# Side-chain replacements in a nanobody against a Vibrio UPF0231 protein

The starting design was a 122-residue nanobody (VHH) that could not be placed with confidence on its target, the UPF0231 protein DLR70_12980 from Vibrio. All structures and effects on binding described here were computed rather than measured.

Target sequence: MEFEFIKNTLLGEYAVRCNMEHQIVGRWLQEEIGQDLDKLNQVLVLIDKAEQSPAQEFLWTGREISLLVQGDEITVQDNALAYESEHELETDFALYDSESIAACGREDFVALLTQWQSFIQNQGRL

Starting design: EVQLVESGGGVVQPGGSLRLSCAASGFTLGDYYVYWYRQAAGIERELIASIVLPRLIKYVDSVKGRFTISRDNSENTMYLQMNSLRAEDTGLYYCAAQKSFTFVVINNPDYWGQGTLVTVSS

The predicted pose of the binder on its target:
Amino acid sequence: MEFEFIKNTLLGEYAVRCNMEHQIVGRWLQEEIGQDLDKLNQVLVLIDKAEQSPAQEFLWTGREISLLVQGDEITVQDNALAYESEHELETDFALYDSESIAACGREDFVALLTQWQSFIQNQGRL
Amino acid sequence: EVQLVESGGGVVQPGGSLRLSCAASGFTLGDYYVYWYRQAAGIERELIASIVLPRLIKYVDSVKGRFTISRDNSENTMYLQMNSLRAEDTGLYYCAAQKSFTFVVINNPDYWGQGTLVTVSS
């Protein structure tokens, strides 16, 4: 997973761009977390709990985009996505929409969140 | 006075179909994650189907393609359509509900029905 952080100085806004396969991850970070470091910390705590309890599935519900976390896998999913795991996993990838769902490993996701936290705390300075 | 009441169980031949219903009372089912569990004799209760986001539906491998979970929030009811039934599907079927929160361990119901018996026999 590759990402770039951007500060829009005209609007005072922070943005995230991710690679094509992880576009929804960038949207989630920008739109559901933004500069709210308390929410970011809640997600980090949830990911840590999921590592400690790998048989359990954890759900973090965003307004429009949610996380499903089990063990070392984070699934980022648009709440409006109709998903039946059996059939959608067996079709060709033309039915996958990286703007609606993406998966990544725990280590990559934690790295994204911790670097975002540093970026926000440094007022957008890399 | 929260209650979940299952119905629609019975005896059916292999390859047959049943539709289970679960009516909720004392709470608004739309605020809950919904589940179906089953329990065969001598075995722990197992999760077989769930709806935990508006459209995130999951099944255990043994029922994929044969069973369909659904909900009707206007009727305060959830359903399990069971097709192509097999002898190993015999057991007690429970509906269950879990209050939704911003972050939660899913598959951890707060409320349970009393169960409806499904028997698949020739």

Residues were numbered sequentially along each chain, without an antibody numbering scheme. Each mutant was made from, and compared with, the best design up to that point, termed the baseline.

## Hydrophobic side chains of CDR2 and CDR3

Replacing L with D at position 56, in the binder's CDR2, reduced predicted target engagement. Neither design had a reliable placement, so contacts could not explain the result. Aspartate is costly to remove from water, which would matter if this position had to be buried.

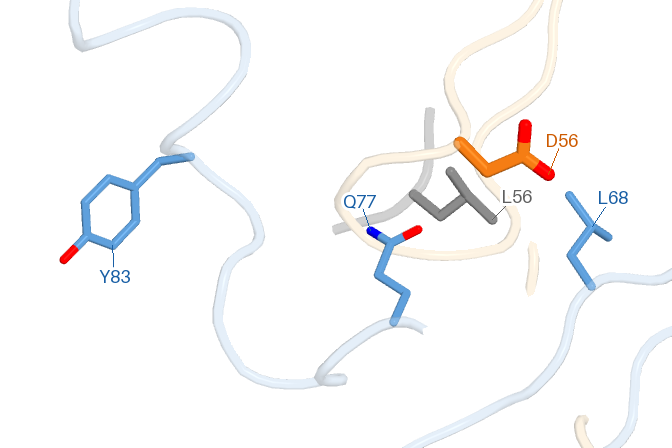
L to D at binder position 56, with the old side chain in gray, the new one in orange and target residues L68, Q77 and Y83 in blue. The close-ups each come from a single predicted structure, whose polar contacts are dashed; the description keeps to bonds found in a majority of the models.

F to L at position 101, in CDR3, was predicted to be neutral for binding and was not kept. The binding mode remained uncertain, but the result suggested that the aromatic ring offered little over a smaller aliphatic group.

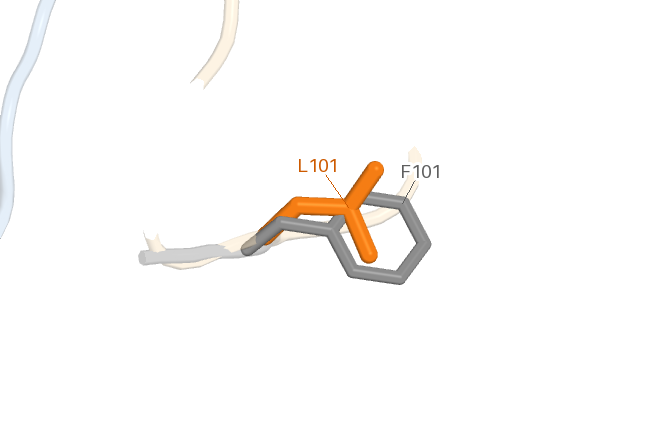
F to L at binder position 101, with no target residue near enough to be drawn.

The binder with I to T at position 106, also in CDR3, was expected to bind less avidly than the baseline. Threonine retains the β-branch of isoleucine but is smaller and more polar. The lost hydrophobic surface may have mattered, although no dependable contacts were available to confirm this.

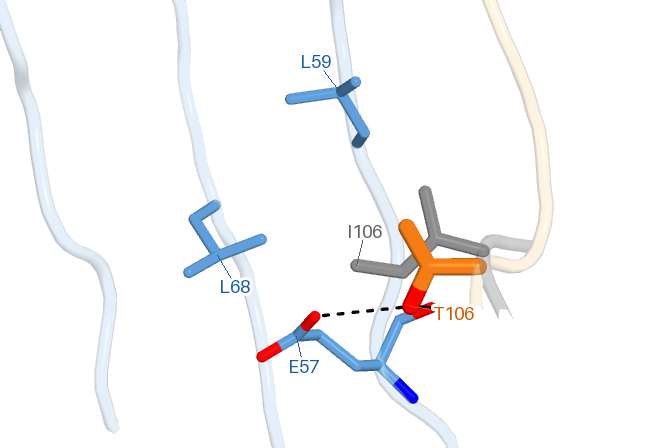
I to T at binder position 106, beside target E57, L59 and L68.

The mutant with I to L at position 57, in CDR2, showed essentially no change in computed affinity and was set aside. Its position on the target was again unresolved. The two isomers, similar in size and hydrophobicity, appeared interchangeable in this background.

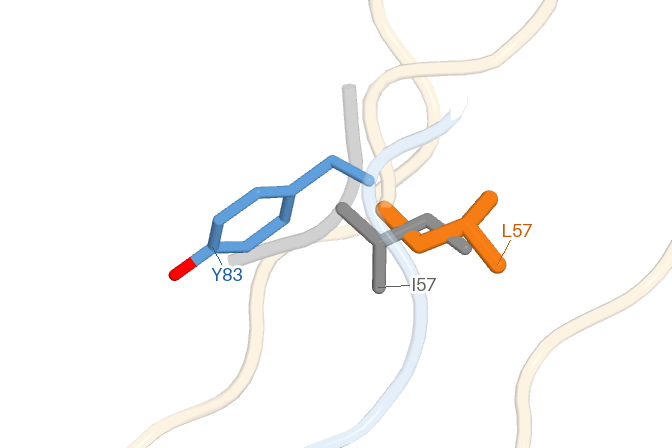
I to L at binder position 57, shown with target Y83.

L to I at position 56 lowered predicted engagement, leaving the starting design as the baseline. No contacts could be assigned. Because both isoleucine and aspartate fell short of leucine, this CDR2 position probably depended on side-chain shape as well as hydrophobicity.

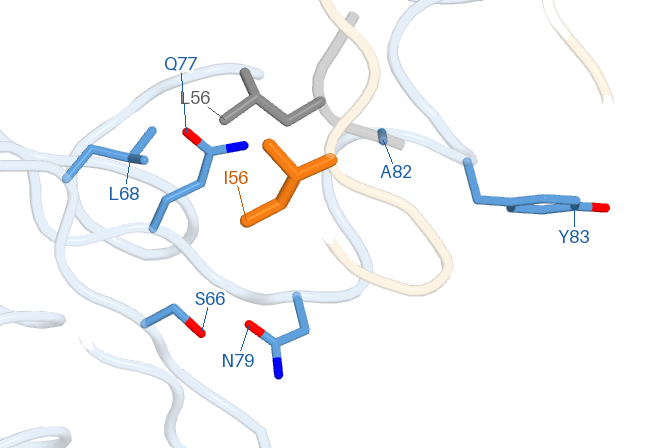
L to I at binder position 56, among target S66, L68, Q77, N79, A82 and Y83.

## Position 55 of CDR2

R to L at position 55 was predicted to be favorable for binding, and this mutant became the baseline. Whereas the arginine design had no settled placement, the mutant was modelled with binder L55 grazing target Q77, on a strand, and N79, L81 and A82, in the adjoining loop. Such light contacts suggested that removing a long, charged side chain may have counted for as much as adding leucine.

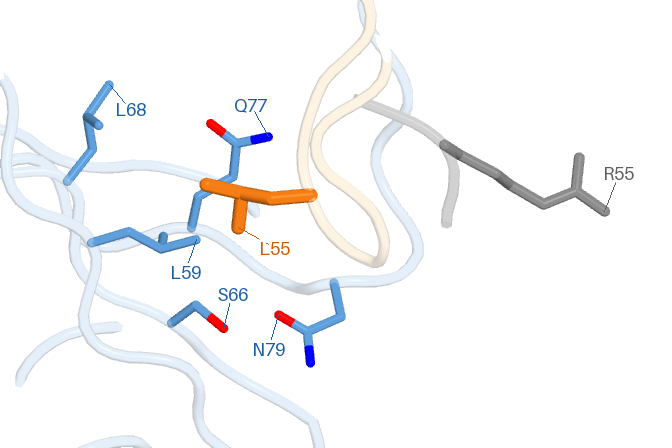
R to L at binder position 55, with the old binder laid onto the new pose and target L59, S66, L68, Q77 and N79 drawn.

## CDR3 and the target strand from F58 to T61

With V to R at position 104, the binder was expected to bind far less avidly than the baseline. Binder V104 had formed a main-chain hydrogen bond with the backbone of target L59 and had rested against that residue. The mutant could no longer be placed reliably. Valine suits an extended strand and a nonpolar neighbor, whereas a long, charged arginine probably suited this setting poorly.

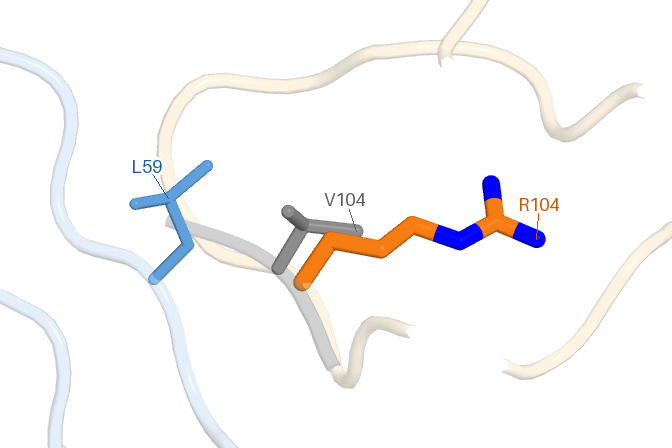
V to R at binder position 104, next to target L59.

T to L at position 102 gave a large loss in computed affinity. The backbone of binder T102 had been hydrogen-bonded to that of target T61, while the mutant had no well-defined binding mode. Leucine has the same backbone groups, so the cause was probably indirect, perhaps the loss of the β-branch that favors an extended conformation.

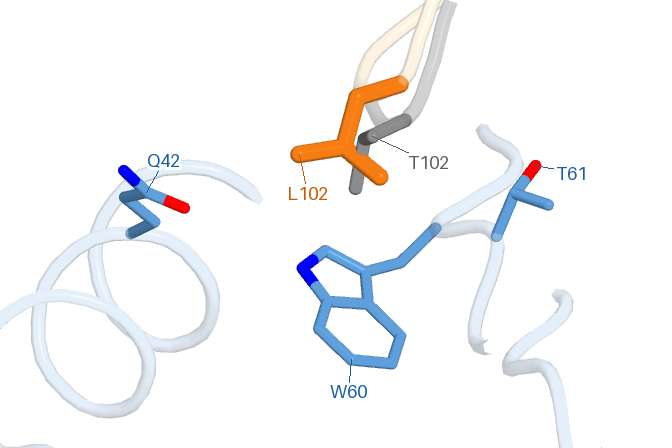
T to L at binder position 102, with target Q42, W60 and T61.

F to I at position 103 improved predicted engagement and was carried forward. The phenylalanine had lain against Q42, V45 and L46 of a target helix, whereas the isoleucine met target W60 on the strand. A compact, β-branched side chain may have fitted better between helix and strand while supporting the backbone pairing on either side of it.

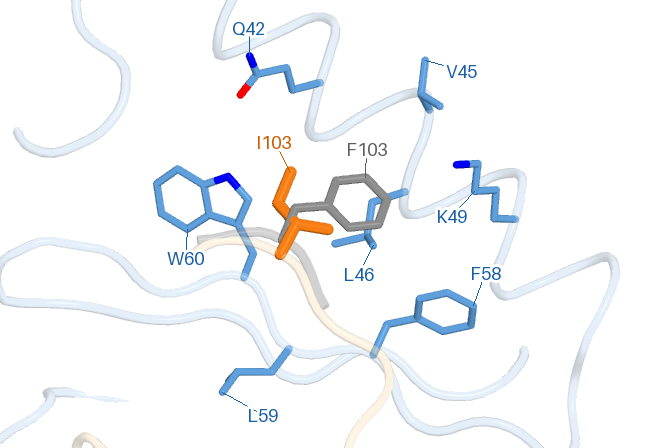
F to I at binder position 103, among target Q42, V45, L46, K49, F58, L59 and W60.

V to R at position 104, repeated on the new baseline, was predicted to be strongly unfavorable for binding. Valine had again supplied a backbone hydrogen bond and nonpolar contact with target L59, and arginine again left the complex unresolved. The neighboring isoleucine evidently made this position no more tolerant of arginine.

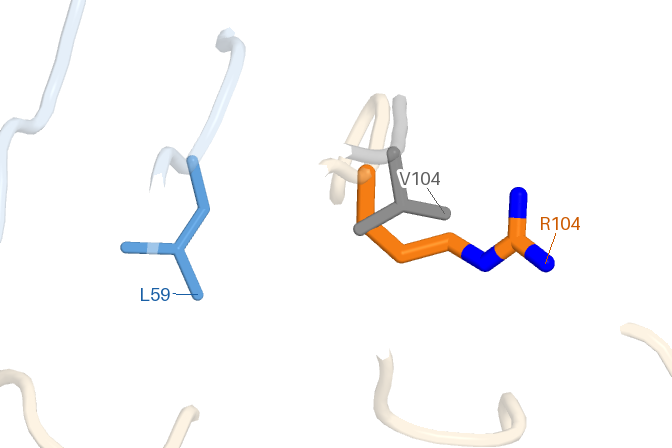
V to R at binder position 104, shown with target L59.

The binder with I to P at position 106 was expected to bind much less avidly. Binder I106 had hydrogen-bonded to target E57, backbone to backbone, and had contacted target E57, L59 and L68. No trustworthy placement remained with proline, which lacks an amide hydrogen and tends to interrupt strands. Together with the threonine result, this pointed to a need for a sizeable hydrophobic residue compatible with strand pairing.

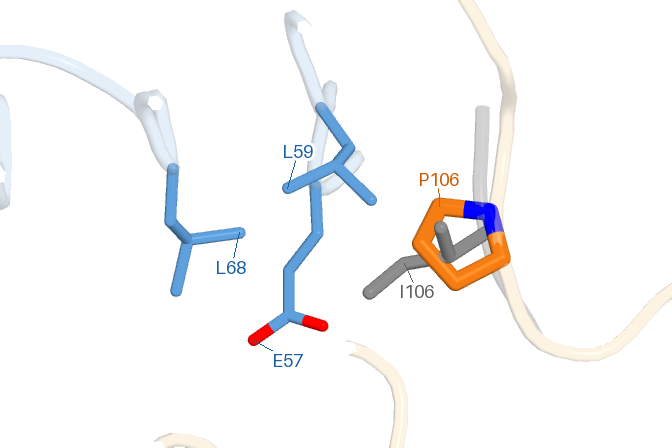
I to P at binder position 106, beside target E57, L59 and L68.

T to I at position 102 left computed affinity about the same, and the baseline was retained. The main-chain hydrogen bond with target T61 persisted. Elsewhere, binder L53 gained contact with target L59, while binder I57 and Y59 lost contact with target E84 and binder N107 lost its hydrogen bond to target E57. Tolerance of isoleucine but not leucine suggested that β-branching mattered more here than the threonine hydroxyl.

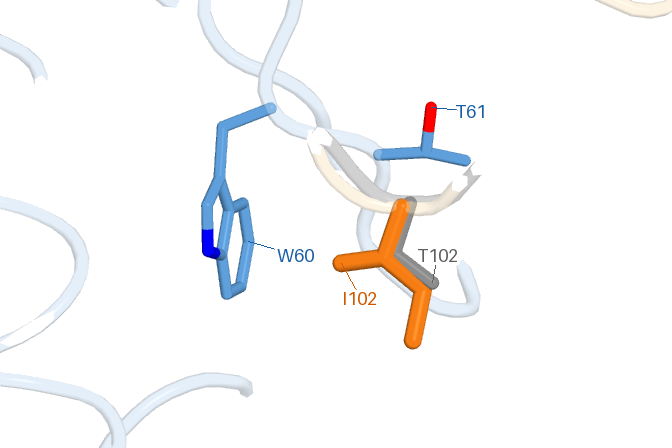
T to I at binder position 102, with target W60 and T61.

F to G at position 101 increased predicted engagement, and the mutant became the baseline. The phenylalanine had only brushed target T61, whereas the glycine hydrogen-bonded to it through its backbone. The gain came despite lost contacts between binder I57 and target E84 and between binder V104 and target L59. Since leucine had made no difference in the starting design, the benefit may have come from the backbone freedom particular to glycine.

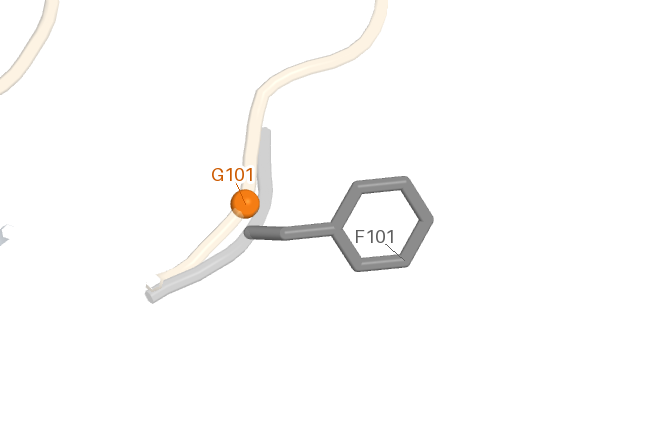
F to G at binder position 101, with no target residue within drawing range.

## CDR2 and CDR3 at the flanks of the strand pairing

K to R at position 58, in CDR2, together with T to I at position 102, in CDR3, was predicted to be favorable for binding, and both replacements were kept. Binder R58 formed a salt bridge with target E57, as the lysine had, and binder I102 preserved the backbone hydrogen bond with target T61. Binder V104 also regained its packing against target L59. Arginine offers a carboxylate a broader hydrogen-bonding group, and isoleucine may have steadied the strand. Neither was tested alone on this baseline, so the gain could be assigned only to the pair.

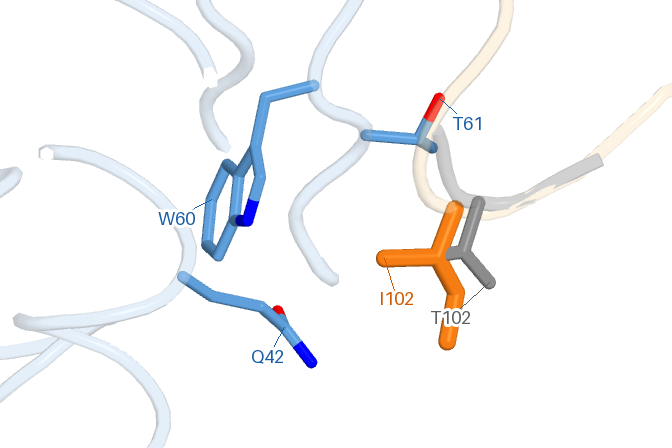
T to I at binder position 102, shown with target Q42, W60 and T61.

The binder with L to R at position 55 was expected to bind about as avidly as the baseline, and leucine was retained. Leucine had leaned on target A82, while arginine lay against target A80 in the same loop, possibly through its aliphatic stem. The earlier advantage of leucine thus seemed to depend on context, perhaps fading once the rest of the interface was better anchored.

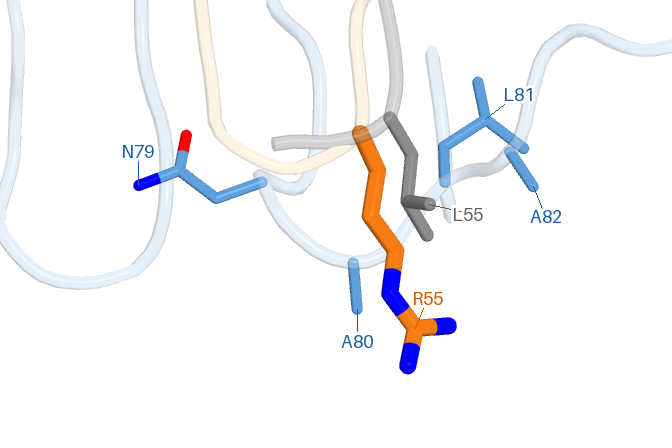
L to R at binder position 55, beside target N79, A80, L81 and A82.

## The interface as a whole

The best design carried R to L at position 55, K to R at position 58, F to G at position 101, T to I at position 102 and F to I at position 103. It was predicted to bind far better than the starting design, and its interface was modelled with confidence.

Final design: EVQLVESGGGVVQPGGSLRLSCAASGFTLGDYYVYWYRQAAGIERELIASIVLPLLIRYVDSVKGRFTISRDNSENTMYLQMNSLRAEDTGLYYCAAQKSGIIVVINNPDYWGQGTLVTVSS

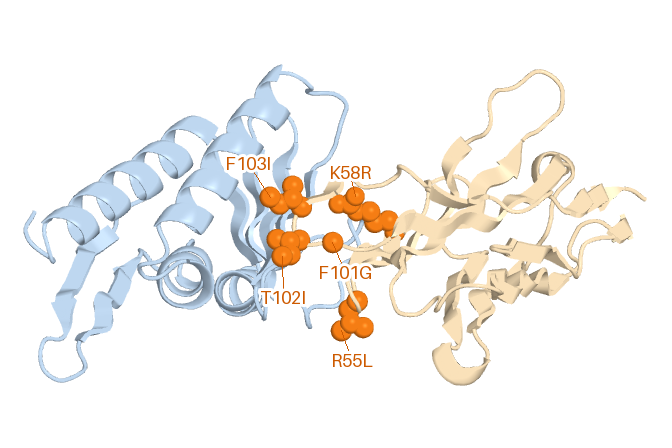
The final complex, with the target in pale blue, the binder in pale orange and the side chains that differ from the start as orange spheres.

The predictions favored an extended CDR3 running along the target strand, with the backbones of binder I102, V104 and I106 bonded to those of target T61, L59 and E57, respectively. Glycine was preferred at binder position 101, followed by β-branched residues: threonine or isoleucine at 102, isoleucine at 103 against target Q42 and W60, and valine at 104 and isoleucine at 106 against target L59. Binder V105, which was never varied, contacted target Q56 and F58.

Beside this pairing, the favored design presented mainly hydrophobic side chains. Binder L56 met target L68, and binder Y33 and L53, both untested, met target L59. A basic residue at binder position 58 paired with target E57, while position 55 accepted leucine or arginine once the other replacements were in place. The predictions disfavored aspartate or isoleucine at binder position 56 and threonine at 106, and most strongly the replacements likely to disturb the paired strand: leucine at 102, arginine at 104 and proline at 106.